# Fitting a helical minibinder to a DUF3211 protein

A phenylalanine projects from a helix of the target, a DUF3211 domain-containing protein from Sulfolobaceae, and both helices of a 90-residue minibinder gather around its ring. Every structure and every effect on binding described here is a computational prediction, not a measurement.

Target sequence: MLVEKDVRISHEWNAIIEILSDPYFTLPRLFPPIKKVNRNGESFECEGKFVGMRFTMRGNIYRSTDLITFIFSLRAGGGLGNGKLMINSESEVLKLIFSYEGWMNRFSKTFFMSKWFDNFAKNLNEEIRLERIRRKI

Starting binder sequence: SEEEVAKLKEDIADHAQAVSELKDYRAWLKRFIRKTKRELKEAREAGSSGKRIRKLEDDLEGLKEYLARTKRLLKKAKRKLKETKERLAQ

Predicted starting complex, target first:
């Protein structure tokens, strides 16, 4: 599956790139079932529970001048999945591009991944504002 | 013990989360089944291709299977939630 959404944002890219590239900020907000995040340099590892099923997630974070990319794999109940989140800065708009394939049947994937992505995008501007205050940036 | 109480409270939160997630999915599956049944009826009345009709029939069968599975998981999660709450109350 592939979904895209544009988010109008009142923050400049230089102010927010550290927040959005931080897996402790972004991943639990994108995937509410995540319970734990561990970062090691450019890589991360997550654990969570979804509908009573434990899962793990591993991935890497790549950033360039105007793009942040999370690439990850997910393992749950013997099934495997792969996903990518791209956050591209264009003026006052963040272009969010999310793709995911594998684990989950097509109906579950459509419902949960779309719901989580929509909620992430809706709350993003305010969550960034609050995090900038917390970090004093 | 304090460790046992803390574990029970964590389990309650996990089971409650699973119940909430499964209820939302169940509701969506029911809506999508109604939509798919309506589309199938319209396709048959319009004389749509056999390929189109078979696709809608396959979708409907899959949706019903996942609804049944989701109902079973929801019943199990509700039972675990109740049992864990009872243990905490002792």
């Amino acid at each position: 599956m592939l979904v895209e959404k544009d988010v109008r944002i009142s923050h400049e890219w230089n102010a927010i790139i550290e927040i959005l590239s931080d897996p402790y900020f972004t991943l639990p907000r994108l995937f509410p079932p995540i319970k734990k995040v561990n970062r090691n340099g450019e890589s991360f590892e997550c654990e969570g529970k979804f509908v009573g099923m434990r899962f793990t997630m591993r991935g890497n974070i790549y950033r360039s001048t105007d793009l942040i990319t999370f690439i990850f794999s997910l393992r749950a109940g013997g099934g495997l999945g792969n996903g990518k989140l791209m956050i591209n800065s264009e003026s006052e708009v963040l272009k969010l591009i999310f793709s995911y394939e594998g684990w989950m049947n097509r109906f579950s994937k459509t419902f949960f991944m779309s719901k989580w992505f929509d909620n992430f995008a809706k709350n993003l501007n305010e969550e960034i504002r609050l995090e900038r205050i917390r970090r004093k940036i | 013990s304090e460790e046992e109480v803390a574990k029970l409270k964590e389990d309650i939160a996990d089971h409650a989360q699973a119940v909430s997630e499964l209820k939302d999915y169940r509701a969506w599956l029911k809506r999508f089944i109604r939509k798919t049944k309506r589309e199938l009826k319209e396709a048959r009345e319009a004389g749509s291709s056999g390929k189109r009709i078979r696709k809608l029939e396959d979708d409907l069968e899959g949706l019903k299977e996942y609804l049944a599975r989701t109902k079973r998981l929801l019943k199990k999660a509700k039972r675990k939630l109740k049992e864990t709450k009872e243990r905490l109350a002792q």

That phenylalanine is F107. Together with F111, F112, F50 and V51, it forms a nonpolar stretch of target surface, bordered by the positive charges of K35, K49, R106 and K115. Binder helix 1 runs along this stretch, while helix 2 meets it near F107. Each variant edits the binder and is compared with the parent, meaning the best design so far.

## 1. D24->Y

In helix 1, binder D24 rests against target F111 and forms a salt bridge with target K115. With tyrosine here, the design scores far below the parent, and the edit is dropped. No reliable pose emerges, so the explanation is an inference: a neutral ring cannot replace the charge pair and may be too large for the space.

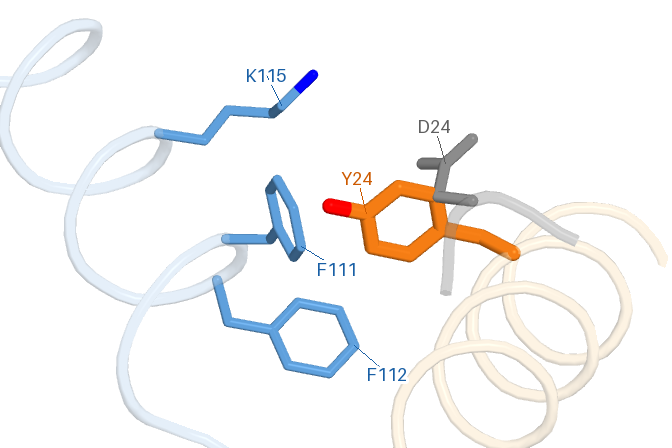
D24->Y near target F111, F112 and K115, with the old side chain in gray, the new one in orange and target residues in blue. Only one of the repeated predictions is pictured each time, with dashes for its possible hydrogen bonds; the discussion ignores those that don't recur across predictions.

## 2. Y25->L

Binder Y25, next along the helix, lies among target F107, S108, F111 and F112 and hydrogen-bonds to the side chain and backbone of S108. Leucine is strongly disfavored by the calculation, so tyrosine stays. The binder's placement becomes uncertain. Leucine is nonpolar, but it probably lacks the reach to span this patch and has no hydroxyl to offer the serine.

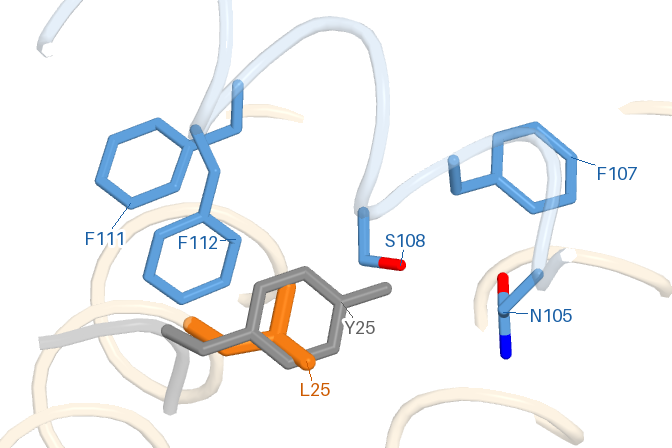
Y25->L among target N105, F107, S108, F111 and F112.

## 3. L22->S

Binder L22, in helix 1, makes a nonpolar contact with V51 on a target loop. The modelled interaction gets much weaker with serine, and the parent stands. The variant has no dependable pose. A small polar side chain likely leaves the valine poorly covered, and serine also supports a helix less well than leucine.

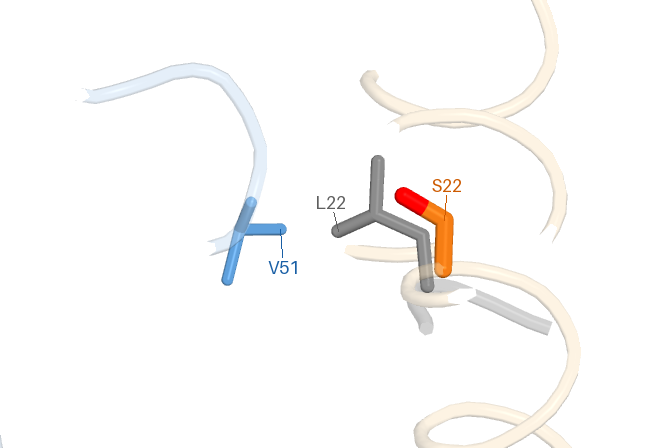
L22->S beside target V51.

## 4. Q17->M

From helix 1, binder Q17 hydrogen-bonds to target K35 and the backbone of target K49. Methionine scores about level with the parent and is not adopted. It makes no lasting contact with the target, which suggests that the lost hydrogen bonds contribute little. Exposed polar groups can often bond to water almost as well as to each other.

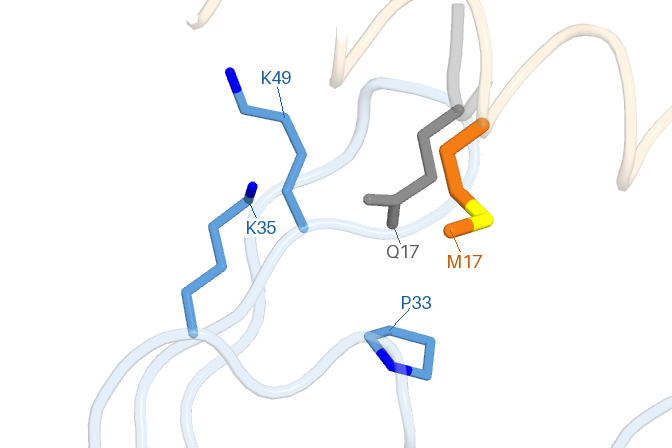
Q17->M with target P33, K35 and K49.

## 5. L22->Y

This edit replaces binder L22, the partner of target V51, with an aromatic residue. The variant is predicted to bind much more weakly and is set aside. It cannot be placed on the target with confidence. Since serine also fares badly, the position seems to need a nonpolar side chain of moderate size, with tyrosine probably crowding the loop.

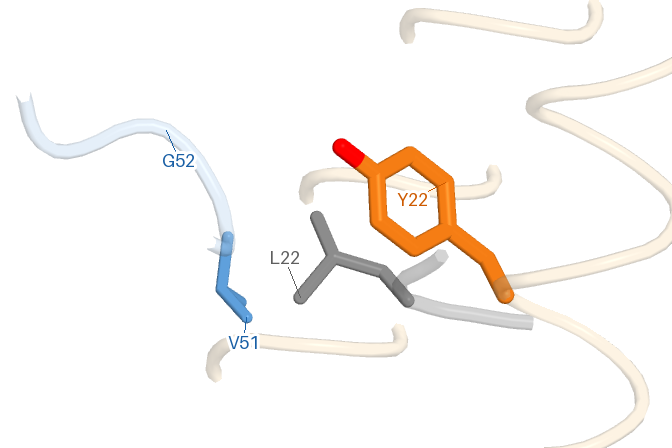
L22->Y beside target V51 and G52.

## 6. L63->A

Binder L63 reaches from helix 2 to touch target F107. With alanine, the modelled interaction gets much stronger, and this variant becomes the parent.

A63 still touches F107, and binder L29 now joins it there. Farther off, binder E21 gains packing against target V51 and F112, although binder Y25 loses its hydrogen bond to the side chain of target S108. A plausible reading is that leucine props the proteins slightly apart, and trimming it lets helix 1 settle more closely.

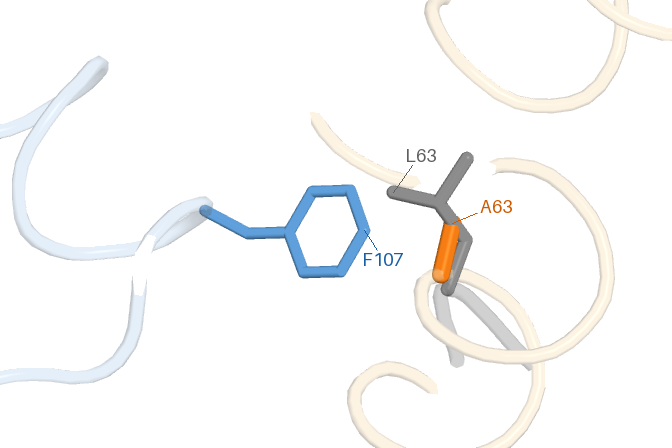
L63->A next to target F107.

## 7. H15->N

Binder H15 sits in helix 1 with no consistent target contact. Asparagine leaves predicted binding essentially unchanged, so the parent keeps histidine. The new residue likewise stays clear of the target. Binder Q17 loses its bond to the target K49 backbone and binder E21 its packing against target V51, apparently at little cost.

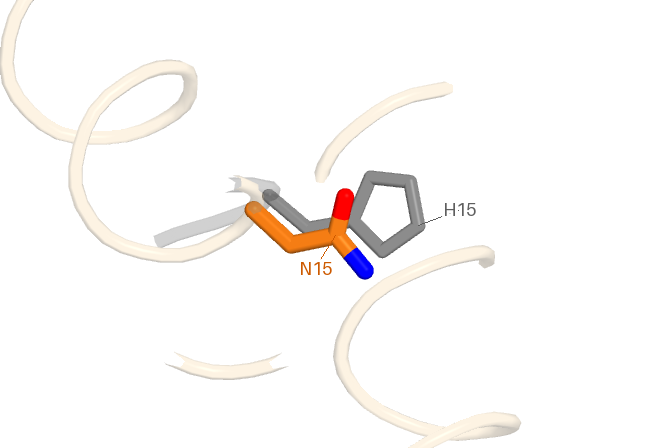
H15->N, with no target residue near enough to be drawn.

## 8. D24->W

Tryptophan takes the place of binder D24, which contacts target F111 and pairs with target K115. The edit is expected to hurt badly and is not kept. As with tyrosine, no trustworthy pose results. Both substitutions remove a negative charge and add bulk, so they cannot tell us which change matters more.

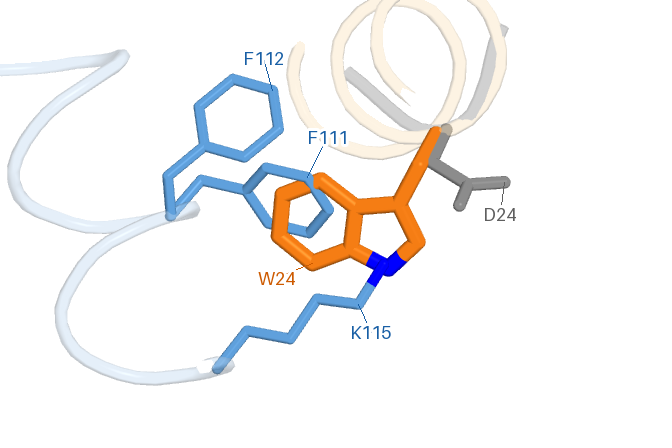
D24->W laid onto the earlier design's pose, with target F111, F112 and K115.

## 9. E21->F

Binder E21, in helix 1, lies against target F50, V51 and F112 and hydrogen-bonds to the V51 backbone. Phenylalanine scores above the parent and is carried forward.

The ring keeps those packing partners and adds target P33 and W116. Elsewhere, binder E10 gains a salt bridge to target K35, while binder Q17 is left without hydrogen bonds to target K35 and K49. The surroundings of position 21 are largely nonpolar, so filling them with a ring, and no longer burying a charge, probably outweighs the lost backbone bond.

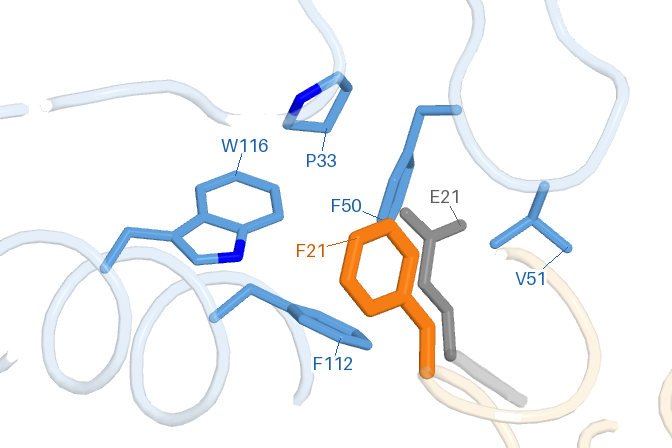
E21->F among target P33, F50, V51, F112 and W116.

## 10. Q17->W

In the current parent, binder Q17 only grazes target P32, P33 and K49. The calculation heavily disfavors tryptophan, and glutamine remains. The variant finds no well-defined position on the target. Methionine is tolerated here in an earlier parent, so the likely trouble is the size and rigidity of the indole ring. A lightly used position need not have room to spare.

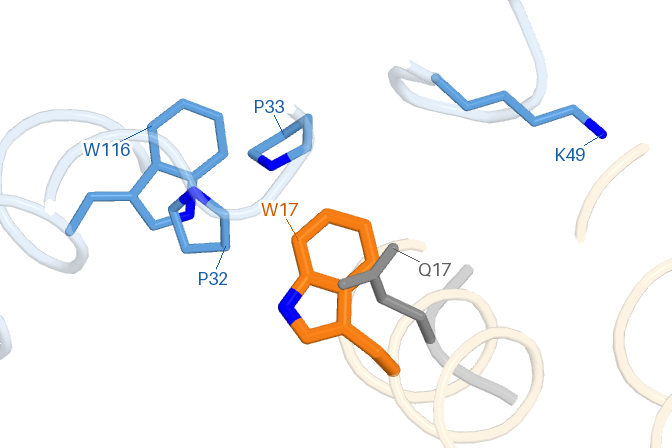
Q17->W with target P32, P33, K49 and W116.

## 11. A63->K

Binder A63 presents a methyl group to target F107. Lysine here is predicted to bind far more weakly, so alanine is retained.

The pose shifts, and K63 has no stable target contact. Binder W28 loses target F107, binder F21 loses target V51, and the salt bridge from binder E10 breaks. Binder K7 also ends up near the like charge of target R54. New hydrogen bonds from binder Q17 to target K35 and the P32 backbone do not compensate. Both leucine and lysine score below alanine, suggesting that this spot suits a small side chain.

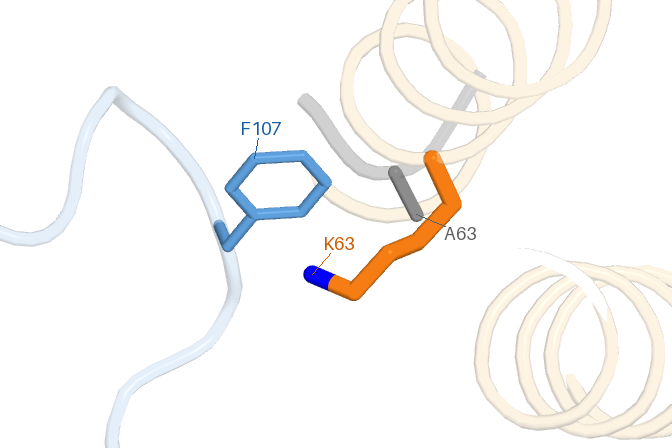
A63->K next to target F107.

## 12. D59->R

On helix 2, binder D59 forms a salt bridge with target R106. Reversing its charge makes the modelled interaction weaker, and the edit is discarded. R59 only brushes target R106 and F107, and binder E10 loses its pairing with target K35. Binder Y25 gains a hydrogen bond to target S108 and binder W28 reaches target T110, but these seem not to repay the lost charge pairs.

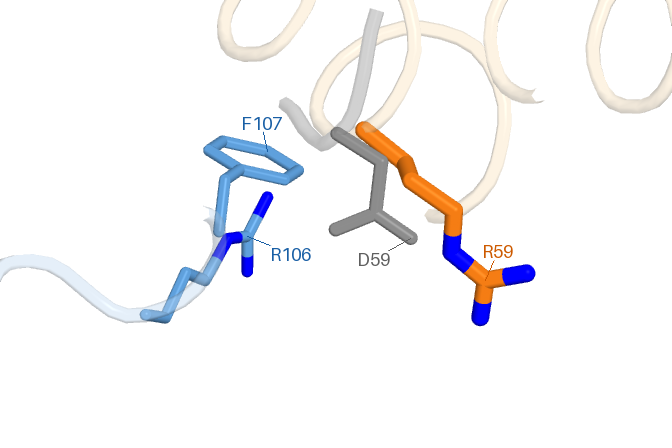
D59->R near target R106 and F107.

## 13. Y25->L/W28->F

Binder Y25 contacts target F107, S108, F111 and F112, with hydrogen bonds to target N105 and the S108 backbone. One turn along helix 1, binder W28 covers target F107 and F111. The double edit scores far below the parent, which is retained. No convincing pose is found, plausibly because both smaller residues cover less of the aromatic patch. Y25->L alone is already very costly in the starting design, so the effect of W28->F remains unknown.

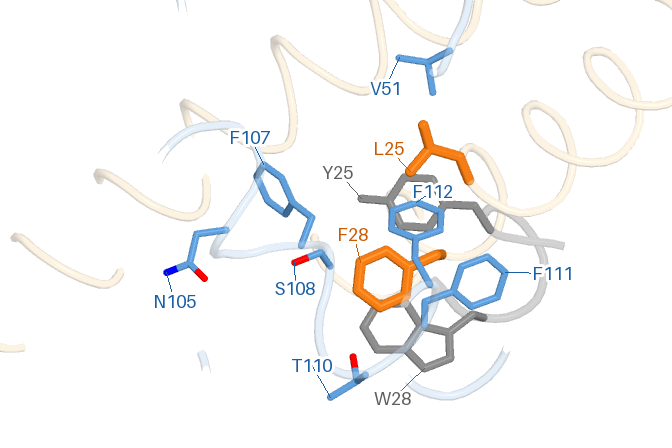
Y25->L/W28->F with target V51, N105, F107, S108, T110, F111 and F112.

## 14. E10->D

Binder E10, early in helix 1, pairs with target K35. Aspartate is expected neither to help nor to hurt, and the parent is unchanged. The shorter acid hardly reaches the lysine. This salt bridge appears dispensable, perhaps because binder D14 also pairs with K35.

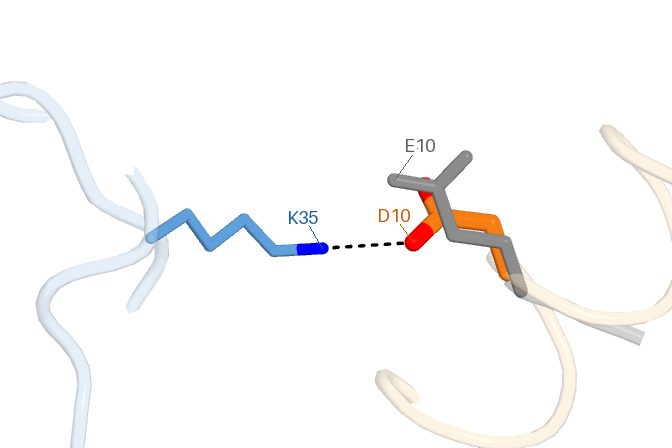
E10->D beside target K35.

## 15. D59->W

Here binder D59, the charge partner of target R106, becomes a large neutral residue. The variant scores below the parent and is not taken up. W59 makes only glancing contact with target R106 and F107, while neighboring binder D58 takes over a salt bridge to R106. Since arginine and tryptophan both fall short, losing the acid at position 59 is the likely shared cause, with D58 an incomplete substitute.

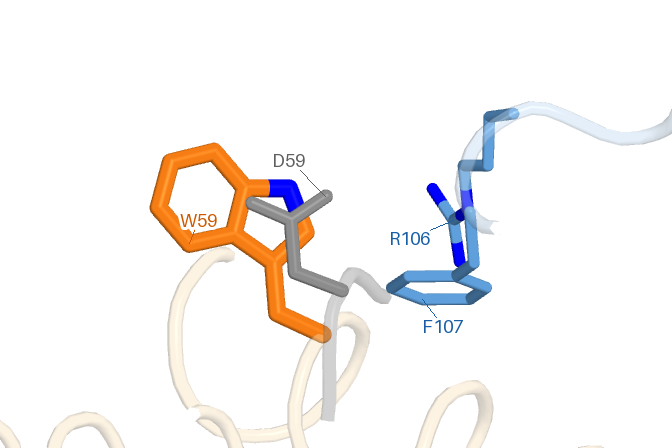
D59->W near target R106 and F107.

## 16. D14->Y

From helix 1, binder D14 forms salt bridges with K35 and K49 on the target's strands. Tyrosine greatly weakens the modelled interaction, so aspartate stays. The resulting pose is too uncertain to interpret. An acid shared between these lysines probably anchors this end of the helix, a job that a bulky, uncharged ring is poorly suited to.

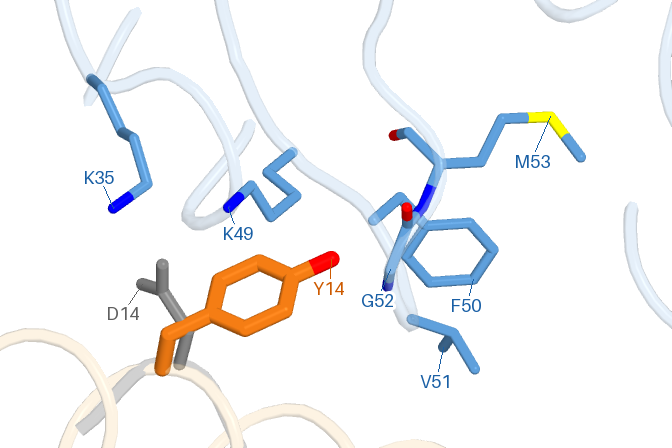
D14->Y laid onto the earlier design's pose, with target K35, K49, F50, V51, G52 and M53.

## 17. Y66->E

Binder Y66, in helix 2, leans on target N105 and F107. Glutamate is favored by the calculation, and the variant becomes the parent. E66 keeps contact with F107 and hydrogen-bonds to N105. Binder D24 also gains packing against target K115, while binder F21 loses touch with target V51. Glutamate may suit this boundary because its methylene groups can lie against the ring while its tip meets the polar amide.

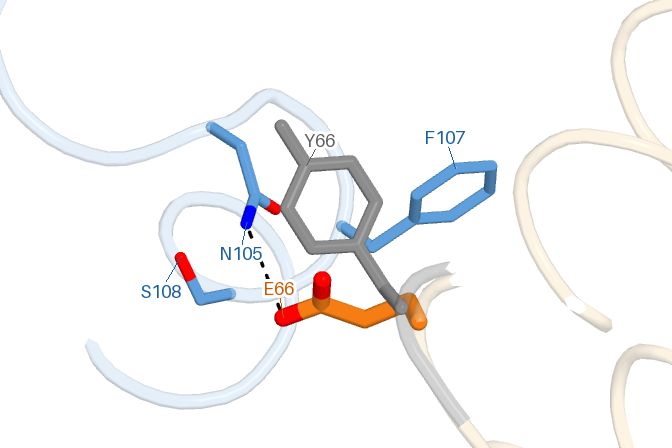
Y66->E with target N105, F107 and S108.

## 18. E66->Q/A77->F

Binder E66 hydrogen-bonds to target N105 and touches target F107, whereas binder A77, farther along helix 2, has no regular target contact. With both edits, the design is predicted to bind more tightly, and both are kept.

Q66 lies against N105 and F107 without the hydrogen bond. F77 reaches target V51 and G52, and binder F21 regains its contact with V51. Added nonpolar cover for this loop is a plausible reason for the gain, but neither edit is tested alone, so the credit belongs to the pair.

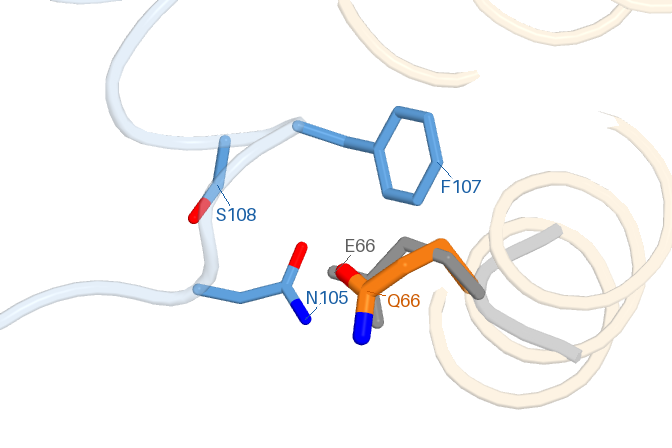
E66->Q with target N105, F107 and S108.

## The best design

Variant 18 is the best overall. It carries E21->F/L63->A/Y66->Q/A77->F relative to the start, scores far above that design, and has a confidently predicted interface.

Final binder sequence: SEEEVAKLKEDIADHAQAVSFLKDYRAWLKRFIRKTKRELKEAREAGSSGKRIRKLEDDLEGAKEQLARTKRLLKKFKRKLKETKERLAQ

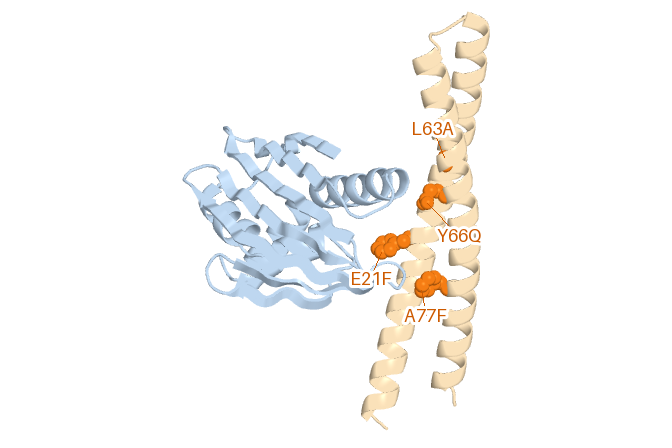
The whole final complex, with the target in pale blue, the binder in pale orange and side chains that differ from the start as orange spheres.

## What this target wants from a binder

The predictions favor a nonpolar core with carefully matched sizes. On binder helix 1, that means phenylalanine at 21 facing target P33, F50, V51, F112 and W116, leucine at 22 against target V51, and tyrosine at 25 spanning target F107, S108, F111 and F112. Binder W28 and F32 also cover F107, though their separate contributions are untested. On helix 2, a small alanine at 63 is preferred beside that ring. Glutamate at 66 is favored over tyrosine, and glutamine there combined with phenylalanine at 77 scores higher still.

Around the core, the calculation favors acids at binder positions 14, 24 and 59, facing target K35 and K49, K115, and R106 respectively. Binder positions 10, 15 and 17 tolerate the modest changes tried.

The edits to avoid, by these predictions, are exchanging those acids for aromatic rings, reversing the charge at 59, replacing the ring at 25 with leucine, making 22 small and polar or large and aromatic, and putting tryptophan at 17 or a long side chain at 63.